# Questions about a minibinder for a DUF4426 domain-containing protein

Target sequence: MSRLAIFLLTACLGANALAADAIDANRKKDFGDITVHYNTFTSSFLQPETAQKVGVVRSKEKGLINVTVIKGVTPVAAQVTGTIKDLGGKSEILTFKQINEKGGINYLAPYAVTQREYKTFTINVETGGKAHSFQFNQELFPAE

Starting binder sequence: MDPVVKEILKEALEEWKEMGGNLLFPNQIAYVDSKGKRRLLHYEFYLDENGKPKVRIKIRKLD

A model of the two together, with the target as the first chain:
Amino acid sequence: MSRLAIFLLTACLGANALAADAIDANRKKDFGDITVHYNTFTSSFLQPETAQKVGVVRSKEKGLINVTVIKGVTPVAAQVTGTIKDLGGKSEILTFKQINEKGGINYLAPYAVTQREYKTFTINVETGGKAHSFQFNQELFPAE
Amino acid sequence: MDPVVKEILKEALEEWKEMGGNLLFPNQIAYVDSKGKRRLLHYEFYLDENGKPKVRIKIRKLD
């Protein structure tokens, strides 16, 4: 039995329509013929079977960032590195593991989330002999 | 389901399709719901055993 899930995009009531568009634009970066998608989540949101398969210990105080590099609609391999920095300038190296599943290529890295806080991610992607870098800010939440 | 969440998931589905529809894609997003309250949505698109797209979500209070 299949079911169709119904979907909506966020529109912050205290924000302009431009702010909603900026949130969408902050889930990907375009670099010519490639697009780098990124998503963050708490490790405890993963199903236990998925966490075991990708080698992650689920924890209320561990977040994950996933990076995917797409050329057209096709995932491509890349060298992915990065850091995560708090507002005080303290940084942590993001150690990405390549996960190849069902034709997808994902780069998954853990980081500590011990309290609710804003962090700056710096992500570097090298593919096809070209290097790209970008930053984004995100409020992070430990799991309940 | 709150209309704000429906809109978030609608655009998230389009992004998932742009990524080929078979990639690991959990994500968290903070939003203001239709009643003006801050919430945190986690969502994950996945393929079920028959290859059909599904989503699971979790919503919690932030204020």

The target is a DUF4426 domain-containing protein, and the binder has 63 residues. The binder's first strand runs along target Asn39, Thr40 and Phe41, while its second and third strands cover target Phe45 and Phe141. Its first helix reaches target Arg27, Lys28 and His37. All substitutions are in the binder. Every structure and outcome here is computed, and none has been confirmed by experiment.

## The strands facing target Phe41 and Phe45

Is binding to the target preserved, improved or reduced following Pro26Ile?

Improved, the prediction says. Like proline, isoleucine in the first strand rests against target Phe41 and Phe45 and has a backbone hydrogen bond to target Asn39. The pose shifts, but these unchanged partners do not explain the gain; a branched hydrophobic side chain may simply fit the rings better. This variant becomes the working design.

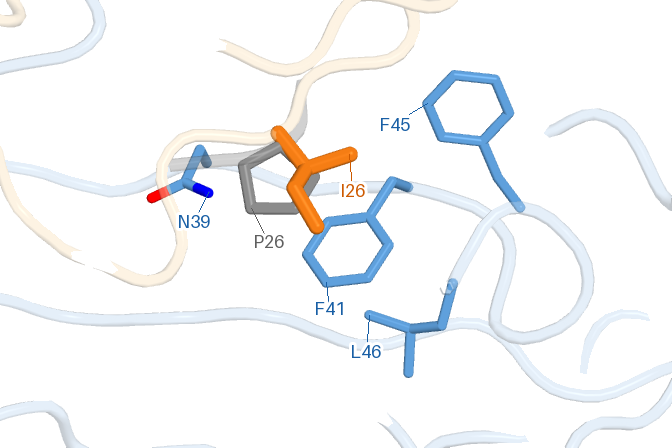
Pro26Ile beside target Asn39, Phe41 and Phe45, with the old side chain in gray, the new one in orange and target residues in blue. Here and below, any dashes link polar atoms that lie close in one sampled model; a bond that most other predictions lack is treated as absent in the text.

Is His42Thr worth making?

Not for binding, as little change is expected. Histidine in the second strand hydrogen bonds to the side chain and backbone of target Thr42, whereas threonine keeps only the contact with target Phe45. The pose shifts and other contacts come and go, with binder Met19 reaching target Ile70, which may offset the loss. The working design keeps histidine.

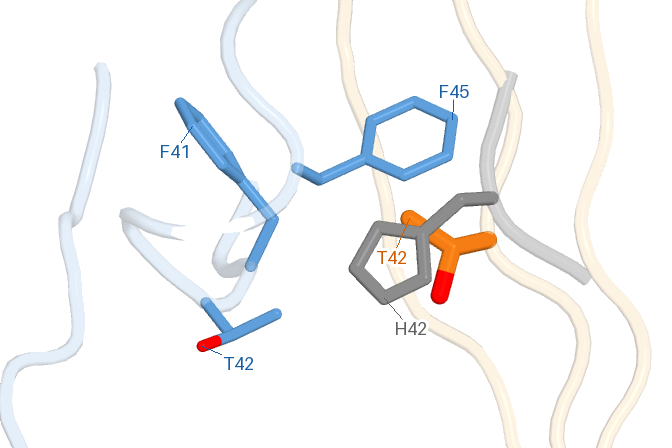
His42Thr beside target Phe41, Thr42 and Phe45.

How does the His42Val variant bind compared with the working design?

It is predicted to bind more weakly, and is set aside. Valine also keeps target Phe45 and gives up target Thr42, and in the shifted pose binder Asn27 loses its hydrogen bond to the backbone of target Thr40. Valine and threonine are similar in shape, so the difference suggests that a hydroxyl suits this partly polar spot better than a methyl.

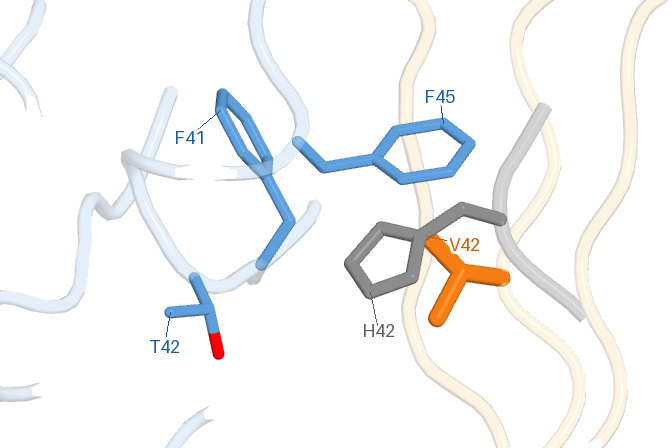
His42Val with target Phe41, Thr42 and Phe45.

Does a variant with Val4Ile, Asn27Trp, Ala30Phe and Leu62Trp bind less or more avidly than the working design?

Far less avidly, by prediction, so it is dropped. Binder Trp27 lies against target Arg27, Tyr38 and Asn39 but lacks asparagine's bond to the target Thr40 backbone. Binder Phe30 loses alanine's contact with target Phe141, Trp62 adds a hydrogen bond to target Glu139, and Ile4 only grazes the target. The first strand may lack room for these rings, though no substitution is tested alone.

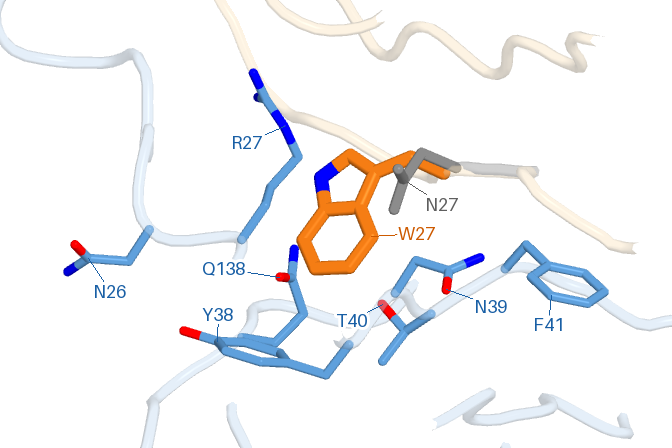
Asn27Trp among target Arg27, Tyr38, Asn39 and Thr40.

Does Lys58Ile preserve, improve or reduce binding?

It reduces predicted binding, and lysine stays. In the third strand, lysine only brushes target Phe45, while isoleucine settles against it. That extra packing does not explain the loss, and it shows that a closer hydrophobic contact need not make a better design.

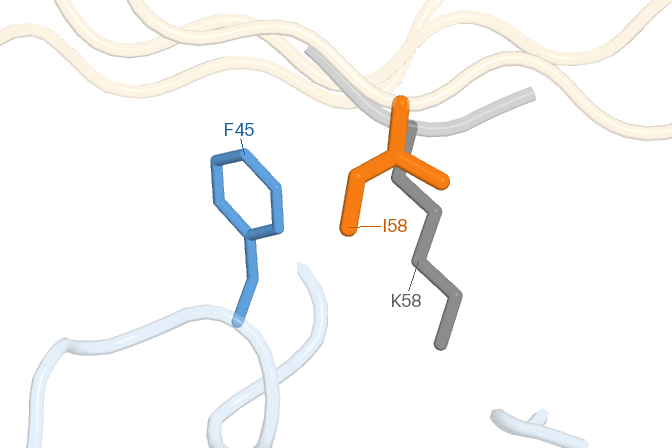
Lys58Ile next to target Phe45.

Would Ile8Leu, Glu11Ile, Tyr43Phe and Arg56Glu be worth making together?

Probably not; binding is predicted to fall. Binder Leu8 and Ile11 gain hydrophobic contact with target Ile23, while Phe43 loses tyrosine's faint touch on target Phe45. Binder Arg56 lies against target Phe45 and Gln47 and hydrogen bonds to the former's backbone, and glutamate does none of this. Losing that donor is a plausible cause, but it is not isolated. None of the four is kept.

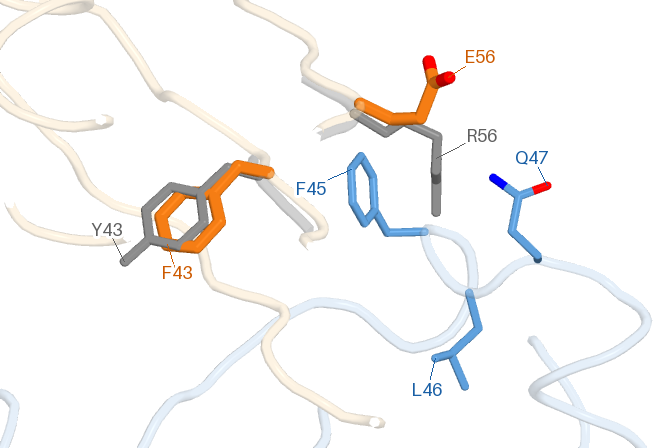
Arg56Glu and Tyr43Phe near target Phe45, Leu46 and Gln47.

## The loop and the edges of the sheet

How does a variant carrying Glu7Ala, Glu11Lys, His42Thr and Arg60Gln compare with the working design?

Its modelled binding is weaker, and it is left behind. The helix substitutions alter only glancing contacts, and threonine again gives up the bonds to target Thr42. Glutamine loses both binder Arg60's salt bridge with target Glu144 and its hydrogen bond to the backbone of target Pro142. Since His42Thr alone is about neutral, the lost arginine is a reasonable suspect.

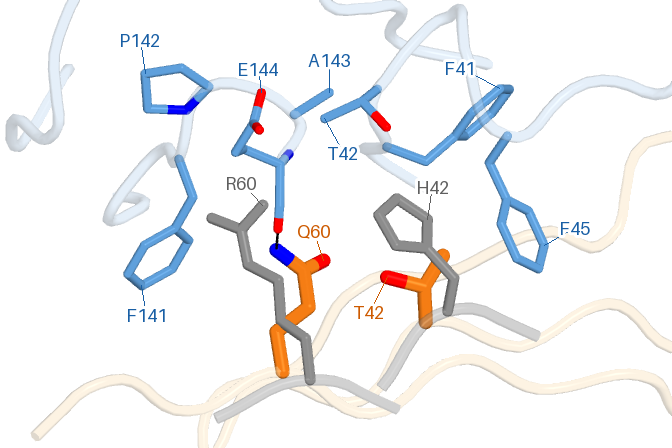
His42Thr and Arg60Gln with target Thr42, Phe45, Pro142 and Glu144.

With Leu23Pro and His42Ser, does the binder hold the target less or more avidly?

More avidly, according to the prediction. In the binder's loop, leucine leans on target Glu101, whereas proline sits against target Gly103 and Gly104, whose lack of side chains may let its ring come close. Serine keeps the contact with target Phe45 but loses histidine's bonds to target Thr42, whose backbone now bonds to binder Gln28. Neither substitution can take the credit alone, and both enter the working design.

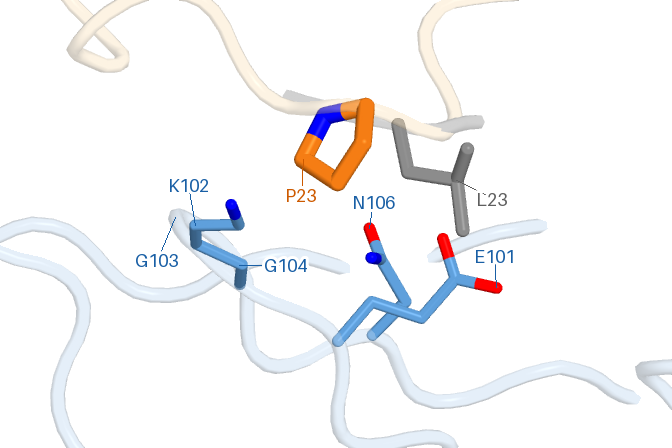
Leu23Pro beside target Glu101, Gly103 and Gly104.

Is binding preserved, improved or reduced after Glu44Asn?

Reduced, as computed, so glutamate stays. This second-strand residue only skims target Phe45 and Gln47, and asparagine skims just the former. The pose shifts, however, and binder Pro23 leaves target Gly103 and Gly104 for Glu101. The cost may therefore arise away from the substitution itself.

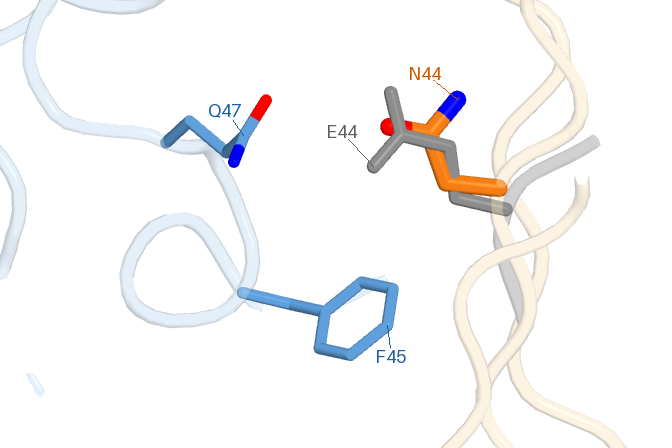
Glu44Asn near target Phe45 and Gln47.

Is it worth combining Ala12Asp, Glu15Thr, Phe25Gln and Ala30Val?

Probably not; a large fall in binding is predicted. Binder Asp12 gains a salt bridge with target Arg27, but Thr15 loses glutamate's bridge to that residue and its hydrogen bond to target His37. Binder positions 25 and 30 keep their partners. Elsewhere, binder Glu18 loses its bridge to target Lys28, and Pro23 leaves the target glycines. The blame cannot be apportioned, and the working design is unchanged.

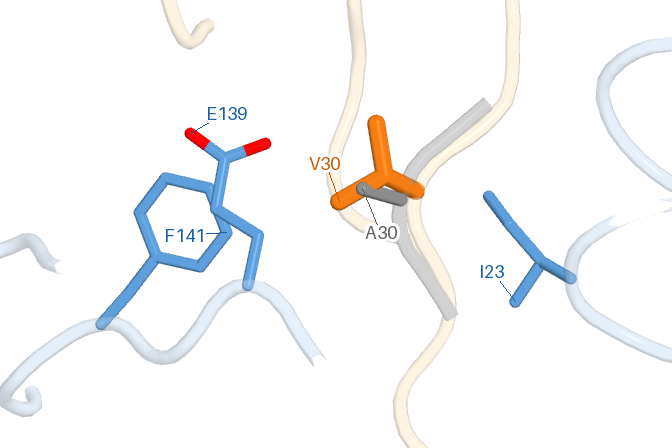
Ala30Val with target Ile23, Glu139 and Phe141.

How does binding with Pro23Ile and Arg38Tyr compare with that of the working design?

It is expected to be weaker, and neither is kept. The pose shifts, and isoleucine meets target Glu101 instead of the glycines. In the second strand, tyrosine replaces arginine's salt bridge to target Glu139 with a hydrogen bond, while removing a positive charge near target Arg116. This pair alone cannot show which change matters.

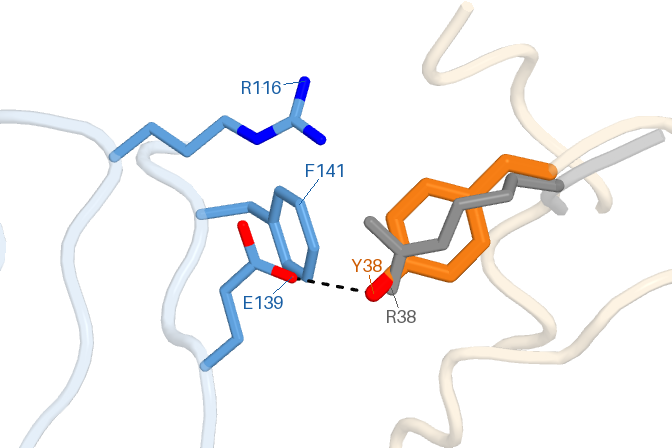
Arg38Tyr beside target Arg116, Glu139 and Phe141.

## The first helix and strand

Does the variant with Glu15Arg and Asn27Arg bind less or more avidly than the working design?

About equally, by prediction, and it is not adopted. Binder Arg15 gives up the salt bridge with target Arg27 and sits near the like charge of target Lys28, but bonds to the backbone of target Asn26. At binder position 27, arginine hydrogen bonds to target Asn39 instead of Thr40. Binder Gln28 loses its backbone pairing with target Thr40 as Ile26 regains a bond to target Asn39, so gains and losses may cancel.

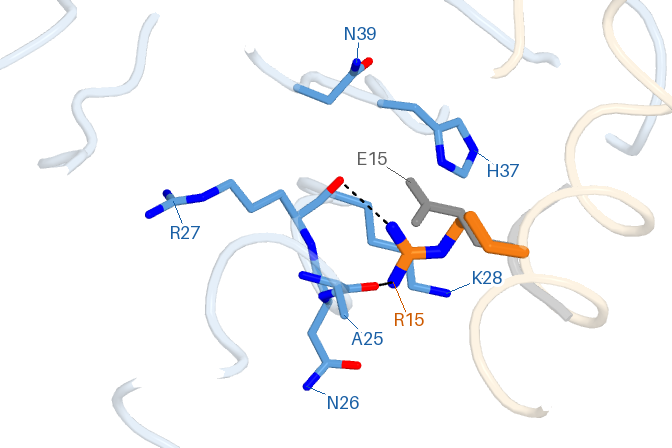
Glu15Arg among target Asn26, Arg27, Lys28 and His37.

Do Glu11Lys, Glu15Val, Asn27Asp and Ile29Val together preserve, improve or reduce binding?

They improve predicted binding, and all four join the working design. Binder Asp27 keeps asparagine's bond to the target Thr40 backbone, adding a hydrogen bond to target Asn39 and a salt bridge with target Arg27. Binder Val15 gives up glutamate's bridge to that arginine and rests on target Asn26, while Lys11 and Val29 of the binder make only light contact. Moving the acid from helix to strand may be the benefit, though no variant isolates it.

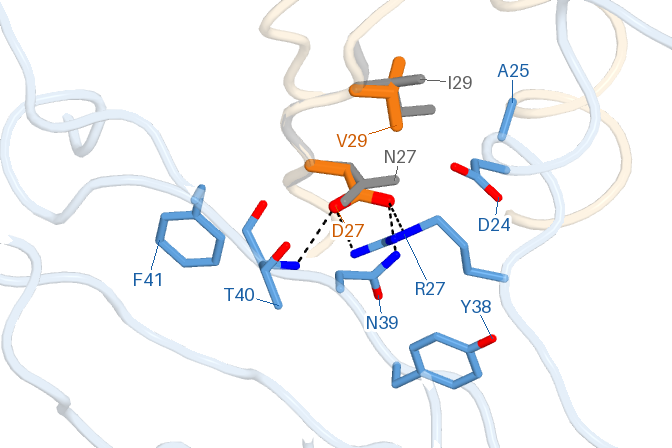
Asn27Asp and Ile29Val with target Ala25, Arg27, Asn39 and Thr40.

Is Ile26Pro worth making in this new setting?

Probably not; predicted binding falls sharply, and isoleucine stays. Proline still meets target Phe41 and Phe45 and even reaches Leu46. However, hydrogen bonds disappear between binder Asp27 and target Asn39, and between binder Arg56 and the target Phe45 backbone. Proline's constrained backbone may seat the strand less well for the contacts around it.

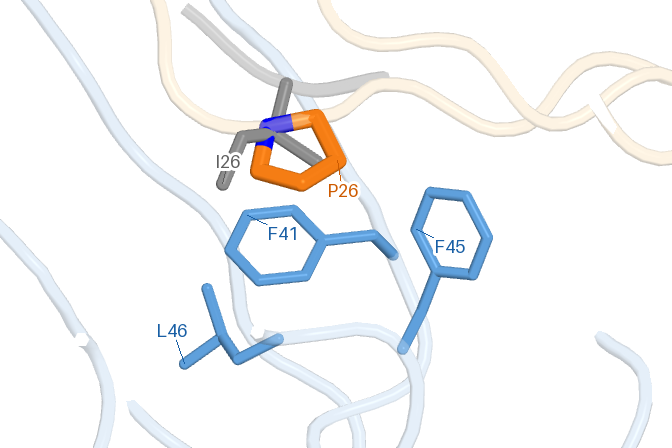
Ile26Pro against target Phe41, Phe45 and Leu46.

## The face of the binder's sheet

How does a variant with Leu40Met and Glu44Arg bind relative to the working design?

Much more weakly in the prediction, so both are discarded. Methionine covers target Phe141 as leucine does, and arginine turns a faint contact with target Gln47 into a hydrogen bond. Farther away, binder Glu18, Met19 and Pro23 lose contacts with target Lys28, Ile70 and Gly104, respectively. Those losses may outweigh the local gain, and either substitution could be responsible.

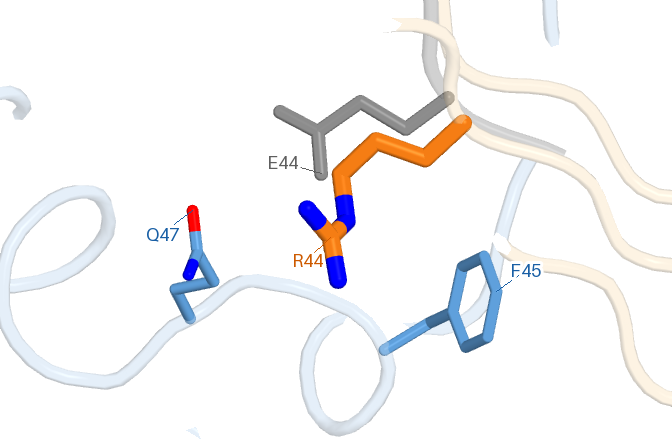
Glu44Arg beside target Phe45 and Gln47.

Is binding less or more avid with Ile8Leu, Lys11Ile, Ile26Phe and Ser42Asn?

Less avid, as modelled, and the working design stands. Binder Leu8 remains peripheral, Ile11 gains contact with target Ala25 and Asn26, and binder Asn42 meets target Phe45 as serine does. Binder Phe26 reaches target Leu46 as well as the aromatic pair, but binder Gln28 loses its hydrogen bonds to target Thr42. Larger side chains at 26 and 42 may disturb that polar contact, though their effects are not separated.

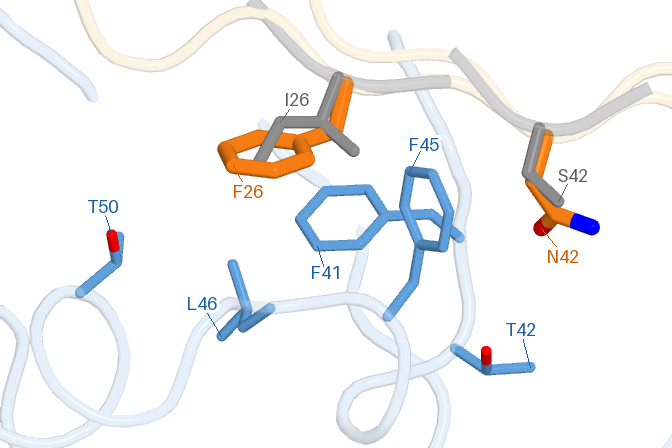
Ile26Phe and Ser42Asn with target Phe41, Thr42, Phe45 and Leu46.

Is binding preserved, improved or reduced by Arg38Tyr alone?

Preserved, the prediction indicates, and arginine stays. Tyrosine trades the salt bridge with target Glu139 for a hydrogen bond, lies against target Phe141 and removes the like charge near target Arg116. The exchange appears even, which points toward Pro23Ile as the cost in the earlier pair, although the surrounding sequence has since changed.

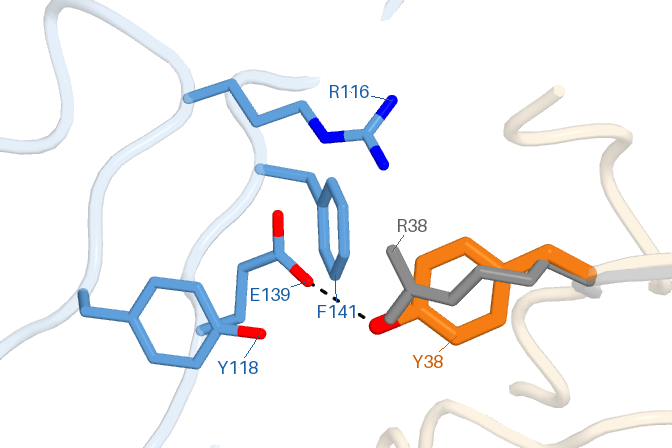
Arg38Tyr among target Arg116, Tyr118, Glu139 and Phe141.

Would Val29Ile be worthwhile?

Not for binding, where no real change is expected. Valine just grazes target Arg27, while the longer isoleucine makes fuller contact with it and with target Ala25. The added packing seems to count for little, suggesting that Ile29Val contributes little to the earlier gain from four substitutions. Valine remains.

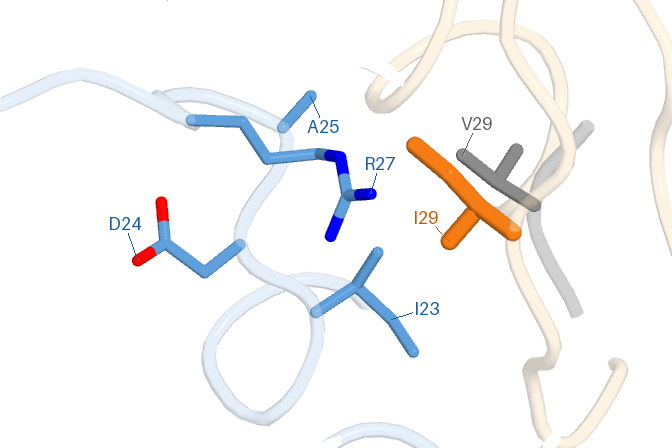
Val29Ile near target Ala25 and Arg27.

How does the Ile26Glu variant bind compared with the working design?

It is predicted to bind far more weakly, and is rejected. Glutamate still lies against target Phe41 and Phe45, while binder Pro23 loses contact with target Gly104. The likely penalty is chemical: a carboxylate pressed against aromatic rings gives up water without finding a charged partner.

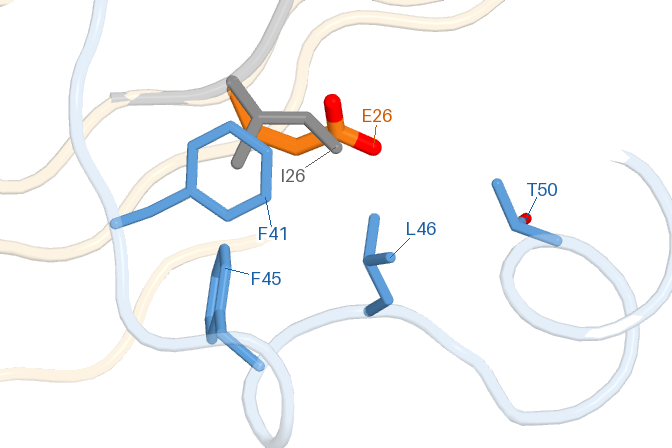
Ile26Glu against target Phe41, Phe45 and Leu46.

## The interface as a whole

Which design comes out best?

It is the working design carrying Glu11Lys, Glu15Val, Leu23Pro, Pro26Ile, Asn27Asp, Ile29Val and His42Ser. Its predicted binding is far better than that of the starting design, and its interface is modelled with confidence.

Final binder sequence: MDPVVKEILKKALEVWKEMGGNPLFIDQVAYVDSKGKRRLLSYEFYLDENGKPKVRIKIRKLD

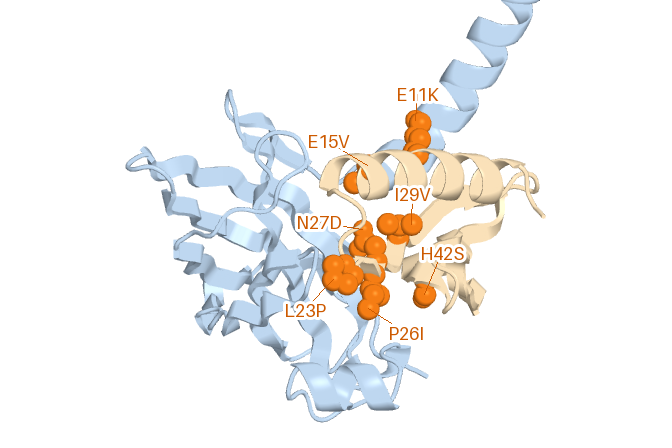
The final complex, with the target in pale blue, the binder in pale orange and side chains that differ from the start as orange spheres.

What does this target want from a binder?

The predictions most clearly favor isoleucine at binder position 26, against target Phe41 and Phe45. Beside it they favor a polar stretch of strand, with binder Asp27 meeting target Arg27, Asn39 and Thr40, and binder Gln28 bonding to target Thr40 and Thr42. Proline at 23 suits the target's glycine loop, and a small hydroxyl side chain is accommodated at 42, although Asp27, Pro23 and Ser42 all arrive alongside other substitutions.

Around this center, the favored designs keep binder Arg56 at the target Phe45 backbone, binder Arg60 and Glu18 paired with target Glu144 and Lys28, and binder Ala30, Leu40 and Leu62 over target Phe141. The predictions argue against proline or glutamate at 26, valine at 42, asparagine at 44 and isoleucine at 58, and less certainly against large rings at 27 and 30. Overall, they favor hydrophobic packing that leaves the surrounding hydrogen bonds and salt bridges in place.